# Editing a nanobody against a PqqD family protein

The target is a PqqD family protein from Thermoprotei.

Target sequence: MLGFEEIKSKKPLKQGIELGVEGENYIVSLDEERTYALSLSAYYVWQMCEGTKNVEELIHQISEELKASPEATLSEEELREPVTLILNQLAEVGLIKFVD

Starting nanobody, numbered sequentially along its chain: QVQLQESGGGLVQPGGSLRLSCAASGFTFSDYIMSWVRQAPGEGREWVSYISSSGGSTYYADSVKGRFTIARDNVKNTLYLLMDSLKSDDTAVYYCARLEYGKEVIGFTELRTVWGQGTQVTVSS

Modelled complex:
Amino acid sequence: MLGFEEIKSKKPLKQGIELGVEGENYIVSLDEERTYALSLSAYYVWQMCEGTKNVEELIHQISEELKASPEATLSEEELREPVTLILNQLAEVGLIKFVD
Amino acid sequence: QVQLQESGGGLVQPGGSLRLSCAASGFTFSDYIMSWVRQAPGEGREWVSYISSSGGSTYYADSVKGRFTIARDNVKNTLYLLMDSLKSDDTAVYYCARLEYGKEVIGFTELRTVWGQGTQVTVSS
Repeated sequence: MLGFEEIKSKKPLKQGIELGVEGENYIVSLDEERTYALSLSAYYVWQMCEGTKNVEELIHQISEELKASPEATLSEEELREPVTLILNQLAEVGLIKFVD
Repeated sequence: QVQLQESGGGLVQPGGSLRLSCAASGFTFSDYIMSWVRQAPGEGREWVSYISSSGGSTYYADSVKGRFTIARDNVKNTLYLLMDSLKSDDTAVYYCARLEYGKEVIGFTELRTVWGQGTQVTVSS
């Protein structure tokens, strides 16, 4: 499990394909043996992993997009830990890889 | 007691059509994501199609898009794959598969696959 300071300069790139929606979950698959139901939060982060922005830049972008939402409650600094946790979990199962 | 029984496979000429069925028993069919997966001779397994538990969300592999249709009947507990414009490359064993929630992690849940026995589809002149 890596902390924010350890990954902030790395660029995550999403892996897999989107199969569809099941209830409130987003179904993403690497292959027929590795398929996952992502929460909205995990899916949002996964979708943003285009391999062009590092983790610090992604968290900044998430913070800016959340400010446009009337339900936004977390600052950019407060997003660091939960976003880092999601990224570590996605990497653990292969749904992202770090390209830089 | 979970059972997935495929039927409707067989030998068909190129350009022909088949309808595969998968009869489900031993579980609440309408609660589960269902899919079709195929395995051609000497090859790995390949996703063919996916359908959400309600039937409202579907996916098709590029190789079959526009030719195959997945459908489900939650009253009869049956999954279907309607195959049109069949090609020799469609020759494979076709498996009905149930996806179910397994290991939960933060932000997402792994889906486990439960397989049927398979039905052979052979497209040959």

Every structure and change in binding described here is a prediction, not a measurement.

## CDR2 and the strand around target Val21

If the binder is given S57I, it will likely bind the target far worse. In CDR2, Ser57 hydrogen-bonds to the backbone of target Val21. Isoleucine has no hydroxyl to make that bond, a plausible cause, although the mutant yields no reliable model in which to check.

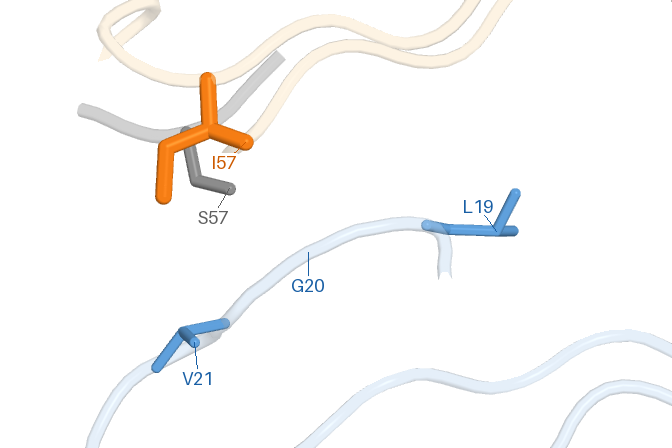
S57I near target Leu19, Gly20 and Val21, with the old side chain gray, the new one orange and target residues blue. The close-ups each come from a single predicted structure, whose polar contacts are dashed; the description keeps to bonds found in a majority of the models.

## CDR3 along the target's strand and helices

In our computational screen, E110Y is predicted to weaken binding. Glu110 of CDR3 rests against target Tyr36. An aromatic ring might seem a natural partner there, but the mutant cannot be placed with confidence, so the reason for the loss remains open.

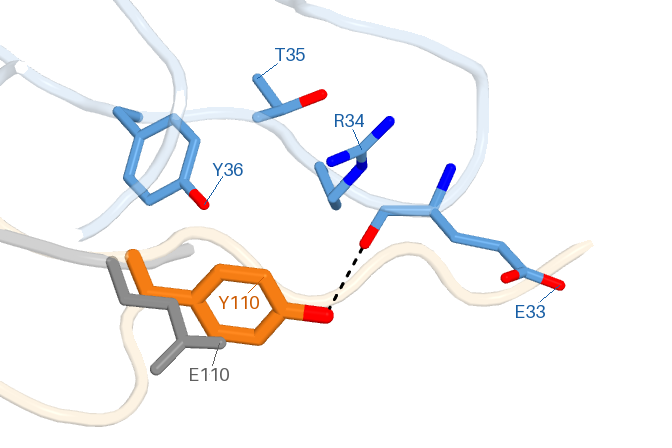
E110Y beside target Glu33, Arg34, Thr35 and Tyr36.

Against the working design, still the starting sequence, the G107E mutant loses heavily on predicted affinity. Binder Gly107 uses its backbone to hydrogen-bond with target Ser39. No dependable structure emerges with glutamate, whose charge may be poorly accommodated near target Ala42 and Ile86.

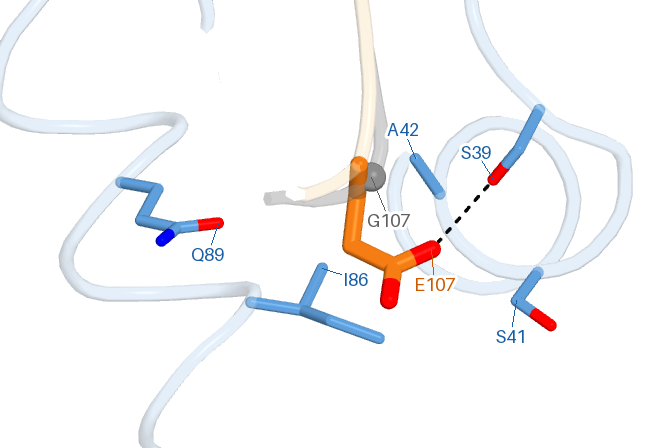
G107E among target Ser39, Ala42, Ile86 and Gln89.

Given F108Y, the binder will likely bind the target far better. Binder Phe108 lies against target Tyr36 and Leu38 in a strand, and Gln89, Leu90 and Val93 on the helical side. Tyrosine keeps these contacts except Leu90. Its hydroxyl may suit a partly exposed site, but no new hydrogen bond appears, and the contacts do not explain so large a gain. F108Y enters the working design.

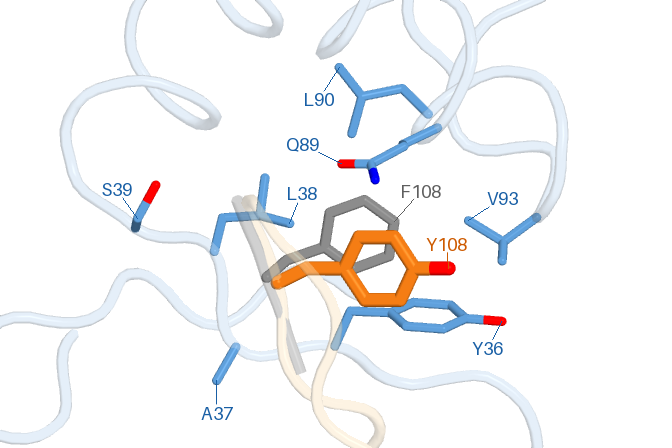
F108Y with target Tyr36, Leu38, Gln89, Leu90 and Val93.

Our screen predicts that Y108E greatly weakens binding. The edit replaces the binder ring covering target Tyr36, Leu38 and Val93 with a smaller, charged side chain. The resulting complex is uncertain, but a carboxylate is probably a poor match for this largely nonpolar patch.

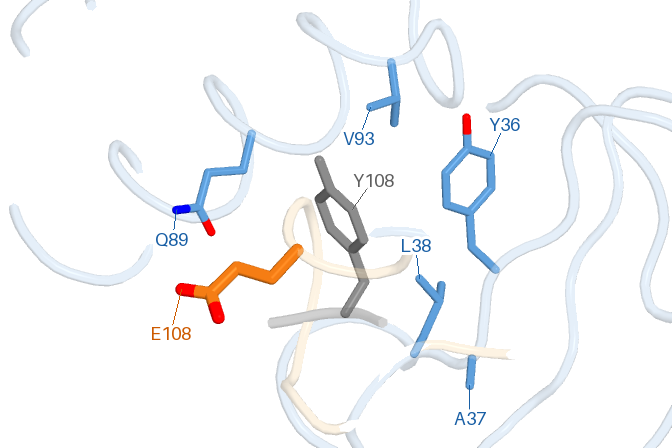
Y108E, laid onto the earlier design's pose, near target Tyr36, Leu38, Gln89 and Val93.

Against the working design, the G107N mutant wins on predicted affinity. Binder Asn107 preserves the backbone bonds to target Ser39, while adding contact with target Ile86 and a hydrogen bond to target Gln89. These additions by a neutral amide appear to outweigh the lost contact between binder Ile106 and target Leu85. G107N is carried forward alongside F108Y.

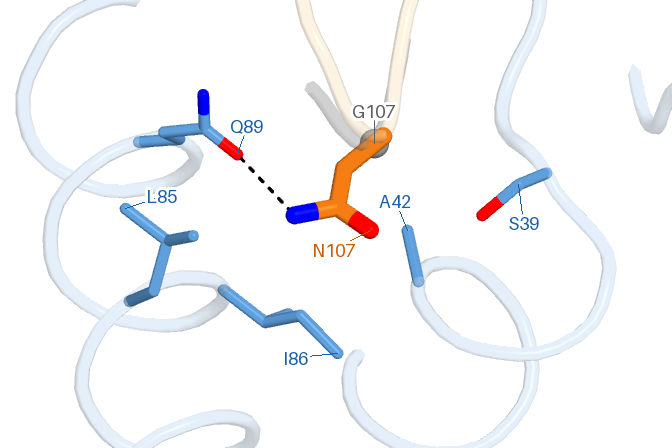
G107N with target Ser39, Leu85, Ile86 and Gln89.

If the binder receives N107S, it will likely bind much less well. Serine still bonds to target Ser39 and Gln89, but gives up part of the bonding to Ser39 and no longer reaches target Ile86. Elsewhere, binder Val105 meets target Gln89, while binder Tyr101 loses target Asn25 and Ala37. The shorter side chain may let the loop settle less favorably.

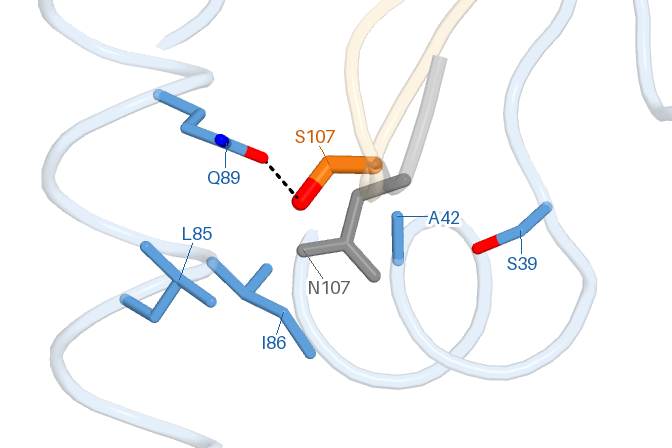
N107S beside target Ser39, Ala42, Ile86 and Gln89.

## The end of CDR3 and target Glu32

In the screen, T113I is predicted to strengthen binding. Binder Thr113 hydrogen-bonds to the backbone of Glu32 in a target loop, whereas isoleucine packs against that residue. Glutamate has nonpolar methylene groups beneath its charged tip, and covering them may be worth more than a hydrogen bond that competes with water. T113I joins the working design.

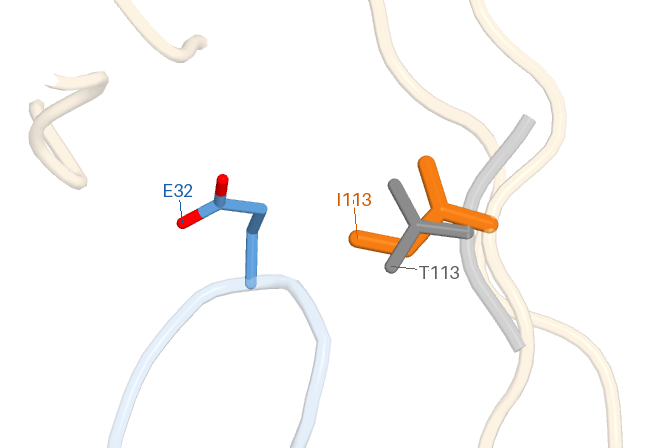
T113I next to target Glu32.

Against this working design, the I113N mutant loses by a wide margin on computed affinity. Asparagine trades the packing for a hydrogen bond to the backbone of target Glu32, supporting the inference that nonpolar contact matters more here. Binder Tyr50 also loses touch with target Gly20, and binder Tyr101 with target Ala37, so the cost may not be purely local.

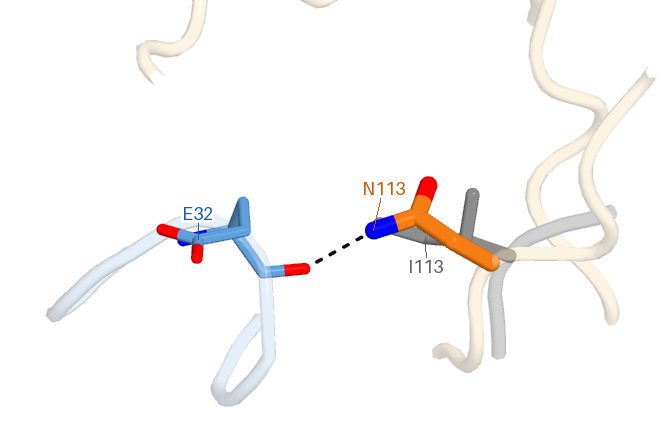
I113N next to target Glu32.

## The target's strands beneath CDR2 and CDR3

With Y101E, the binder will likely bind the target worse. Tyr101 of CDR3 leans on target Ala37, but glutamate finds no lasting partner on the target. Binder Leu111 picks up contact with Ala37, apparently without making up for the missing ring.

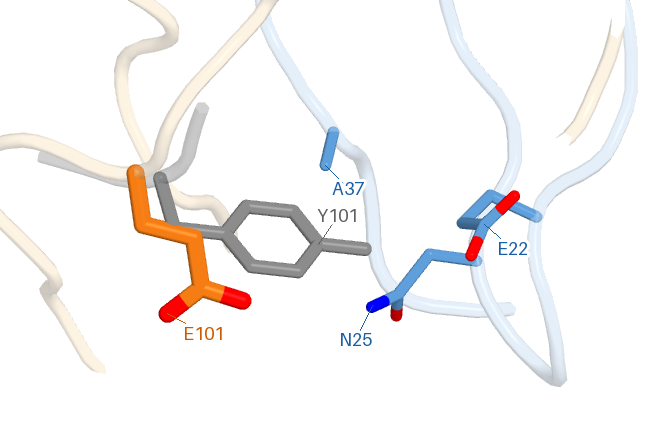
Y101E near target Glu22, Asn25 and Ala37.

Our screen predicts that L111Y sharply weakens binding. Binder Leu111 sits against target Ile27, Thr35 and Tyr36, and its backbone pairs with that of Thr35. Tyrosine retains all this and adds target Ala37. However, binder Trp47 loses its hydrogen bond to target Ser29, and binder Ser57 parts from target Val21. The larger ring may lever neighboring parts of the interface apart.

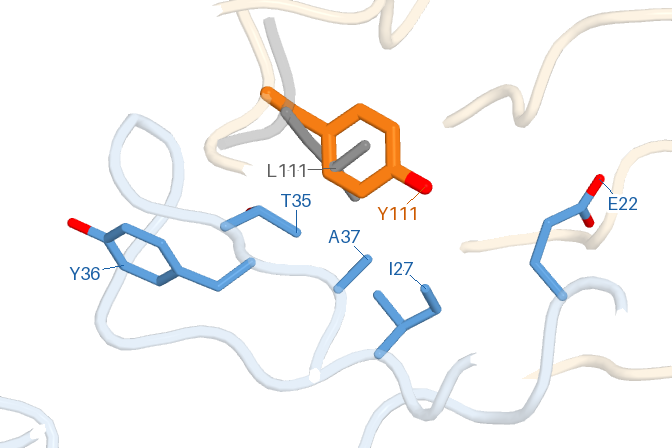
L111Y among target Ile27, Thr35, Tyr36 and Ala37.

Against the working design, the S57R mutant falls far behind on predicted affinity. Binder Ser57 now both touches target Val21 and hydrogen-bonds to its backbone; arginine keeps only the packing. Together with S57I, this suggests that the position needs a small side chain with a hydroxyl close to the target strand.

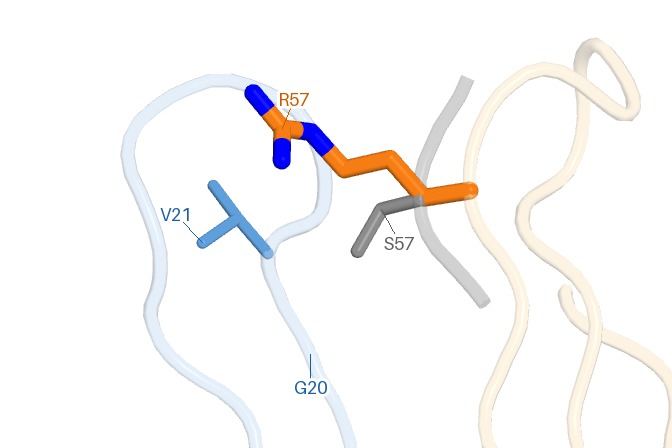
S57R beside target Gly20 and Val21.

If the binder is given Y59R, it will likely bind far worse. Tyr59 of CDR2 covers target Ile17 and Leu19. Arginine keeps Leu19 and engages target Glu18, including a bond to its backbone, but leaves Ile17, while binder Ser57 loses its hold on target Val21. A flat ring probably suits this hydrophobic pair better than a flexible, charged chain.

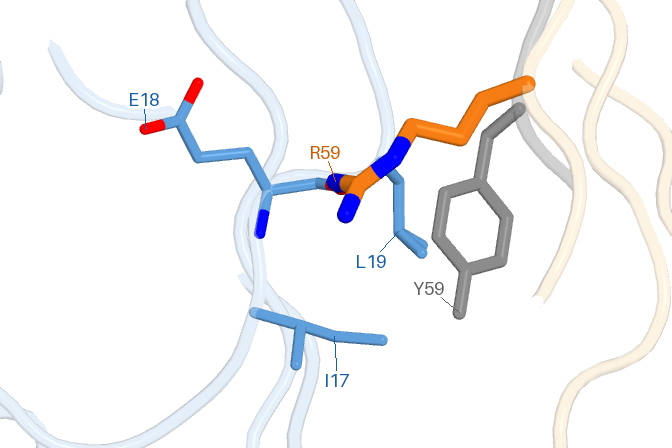
Y59R with target Ile17, Glu18 and Leu19.

## The CDR3 segment beside target Tyr36 to Ser39

In our computational screen, T109L is predicted to weaken binding. Binder Thr109 pairs backbone to backbone with target Ala37, and leucine keeps that bond while adding packing on the same residue. The contacts do not account for the loss. One possibility is that threonine, being β-branched, better supports an extended backbone.

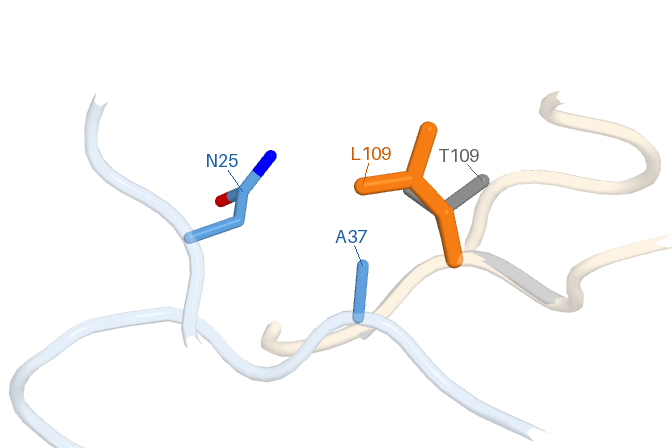
T109L near target Asn25 and Ala37.

Against a working design that now includes Ile113, the N107S mutant again loses heavily on predicted affinity. As before, serine gives up target Ile86 and some bonding to target Ser39, binder Val105 meets target Gln89, and binder Tyr101 leaves target Ala37. The penalty thus appears with either threonine or isoleucine at binder position 113.

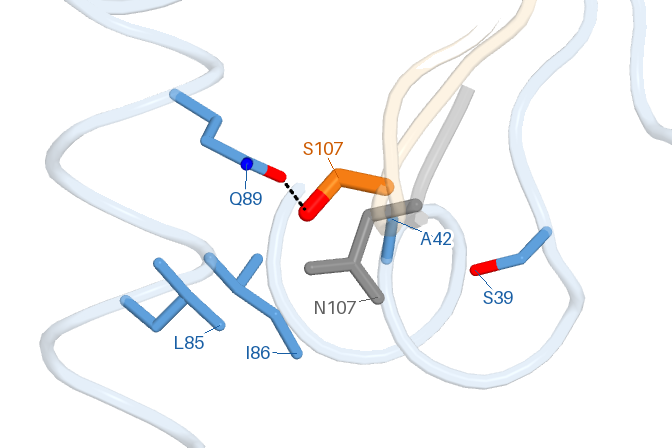
N107S with target Ser39, Leu85, Ile86 and Gln89.

Given N107H, the binder will likely bind the target much worse. Histidine spreads farther than asparagine, touching target Ala42 and Leu85 as well as Ile86 and Gln89, but the bond to Gln89 now comes from the binder backbone instead of the side chain. Binder Tyr108 gains a hydrogen bond to target Glu92 and loses target Leu38. The bulkier ring may therefore push its neighbor out of a favorable seat.

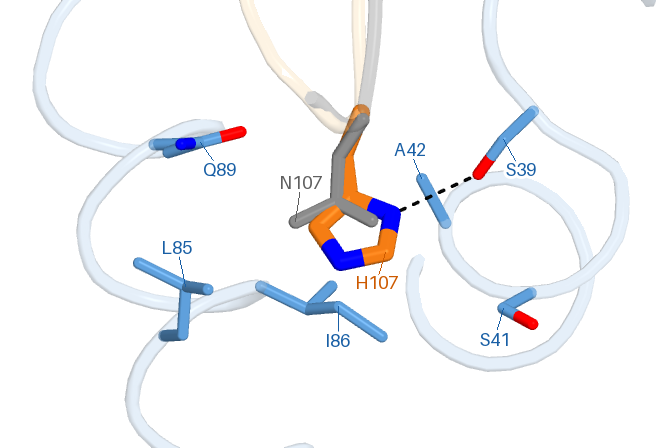
N107H among target Ser39, Ala42, Leu85, Ile86 and Gln89.

The screen predicts that E110R weakens binding. Like binder Glu110, arginine lies against target Tyr36, and it adds a hydrogen bond to the backbone of target Glu33. These contacts leave the loss unexplained. Since tyrosine also fares worse here, the negative charge may be useful, perhaps because target Arg34 is nearby.

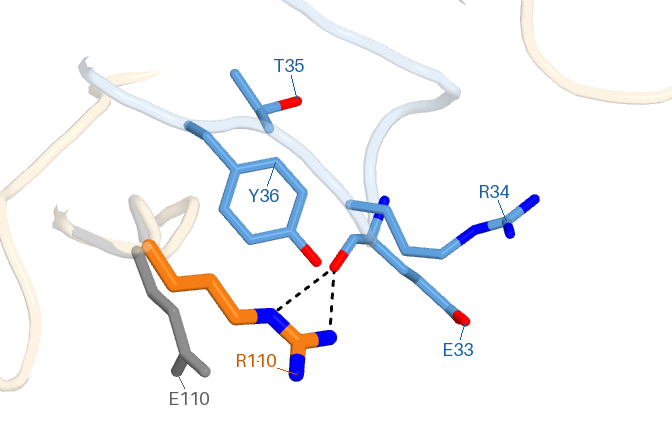
E110R beside target Glu33, Arg34, Thr35 and Tyr36.

## The whole interface

The best design overall carries G107N/F108Y/T113I and is predicted to bind far better than the starting nanobody.

Final sequence: QVQLQESGGGLVQPGGSLRLSCAASGFTFSDYIMSWVRQAPGEGREWVSYISSSGGSTYYADSVKGRFTIARDNVKNTLYLLMDSLKSDDTAVYYCARLEYGKEVINYTELRIVWGQGTQVTVSS

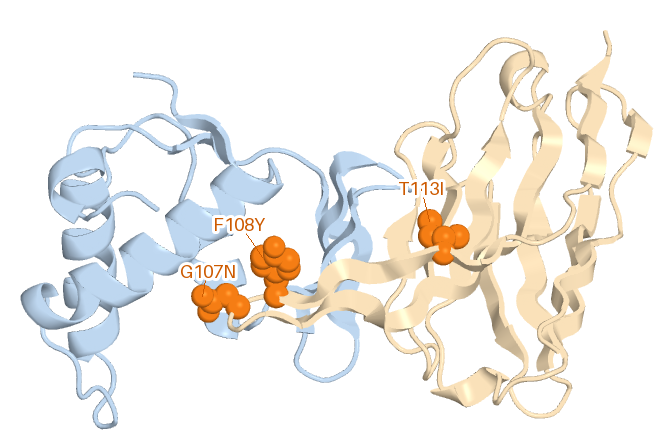
The final complex, with the target pale blue, the binder pale orange and the G107N/F108Y/T113I side chains as orange spheres.

The predictions favor a CDR3 whose backbone at positions 107, 109 and 111 pairs with target Ser39, Ala37 and Thr35. On that scaffold, they prefer asparagine at 107 to reach target Ile86 and Gln89, tyrosine at 108 to cover target Tyr36, Leu38 and Val93, and nonpolar isoleucine at 113 against target Glu32. Binder Tyr101, Thr109, Glu110 and Leu111 each outperform the replacements tried. In CDR2, the models favor a small hydroxyl side chain at 57 for the backbone of target Val21, and an aromatic ring at 59 over target Ile17 and Leu19.

The same predictions argue against charged replacements for the binder's rings at 59, 101 and 108, extra bulk at 57 or 111, and serine, histidine or glutamate at 107. Added local contact is no guarantee of improvement: the favored side chains fit their own sites while leaving the main contacts of both loops in place.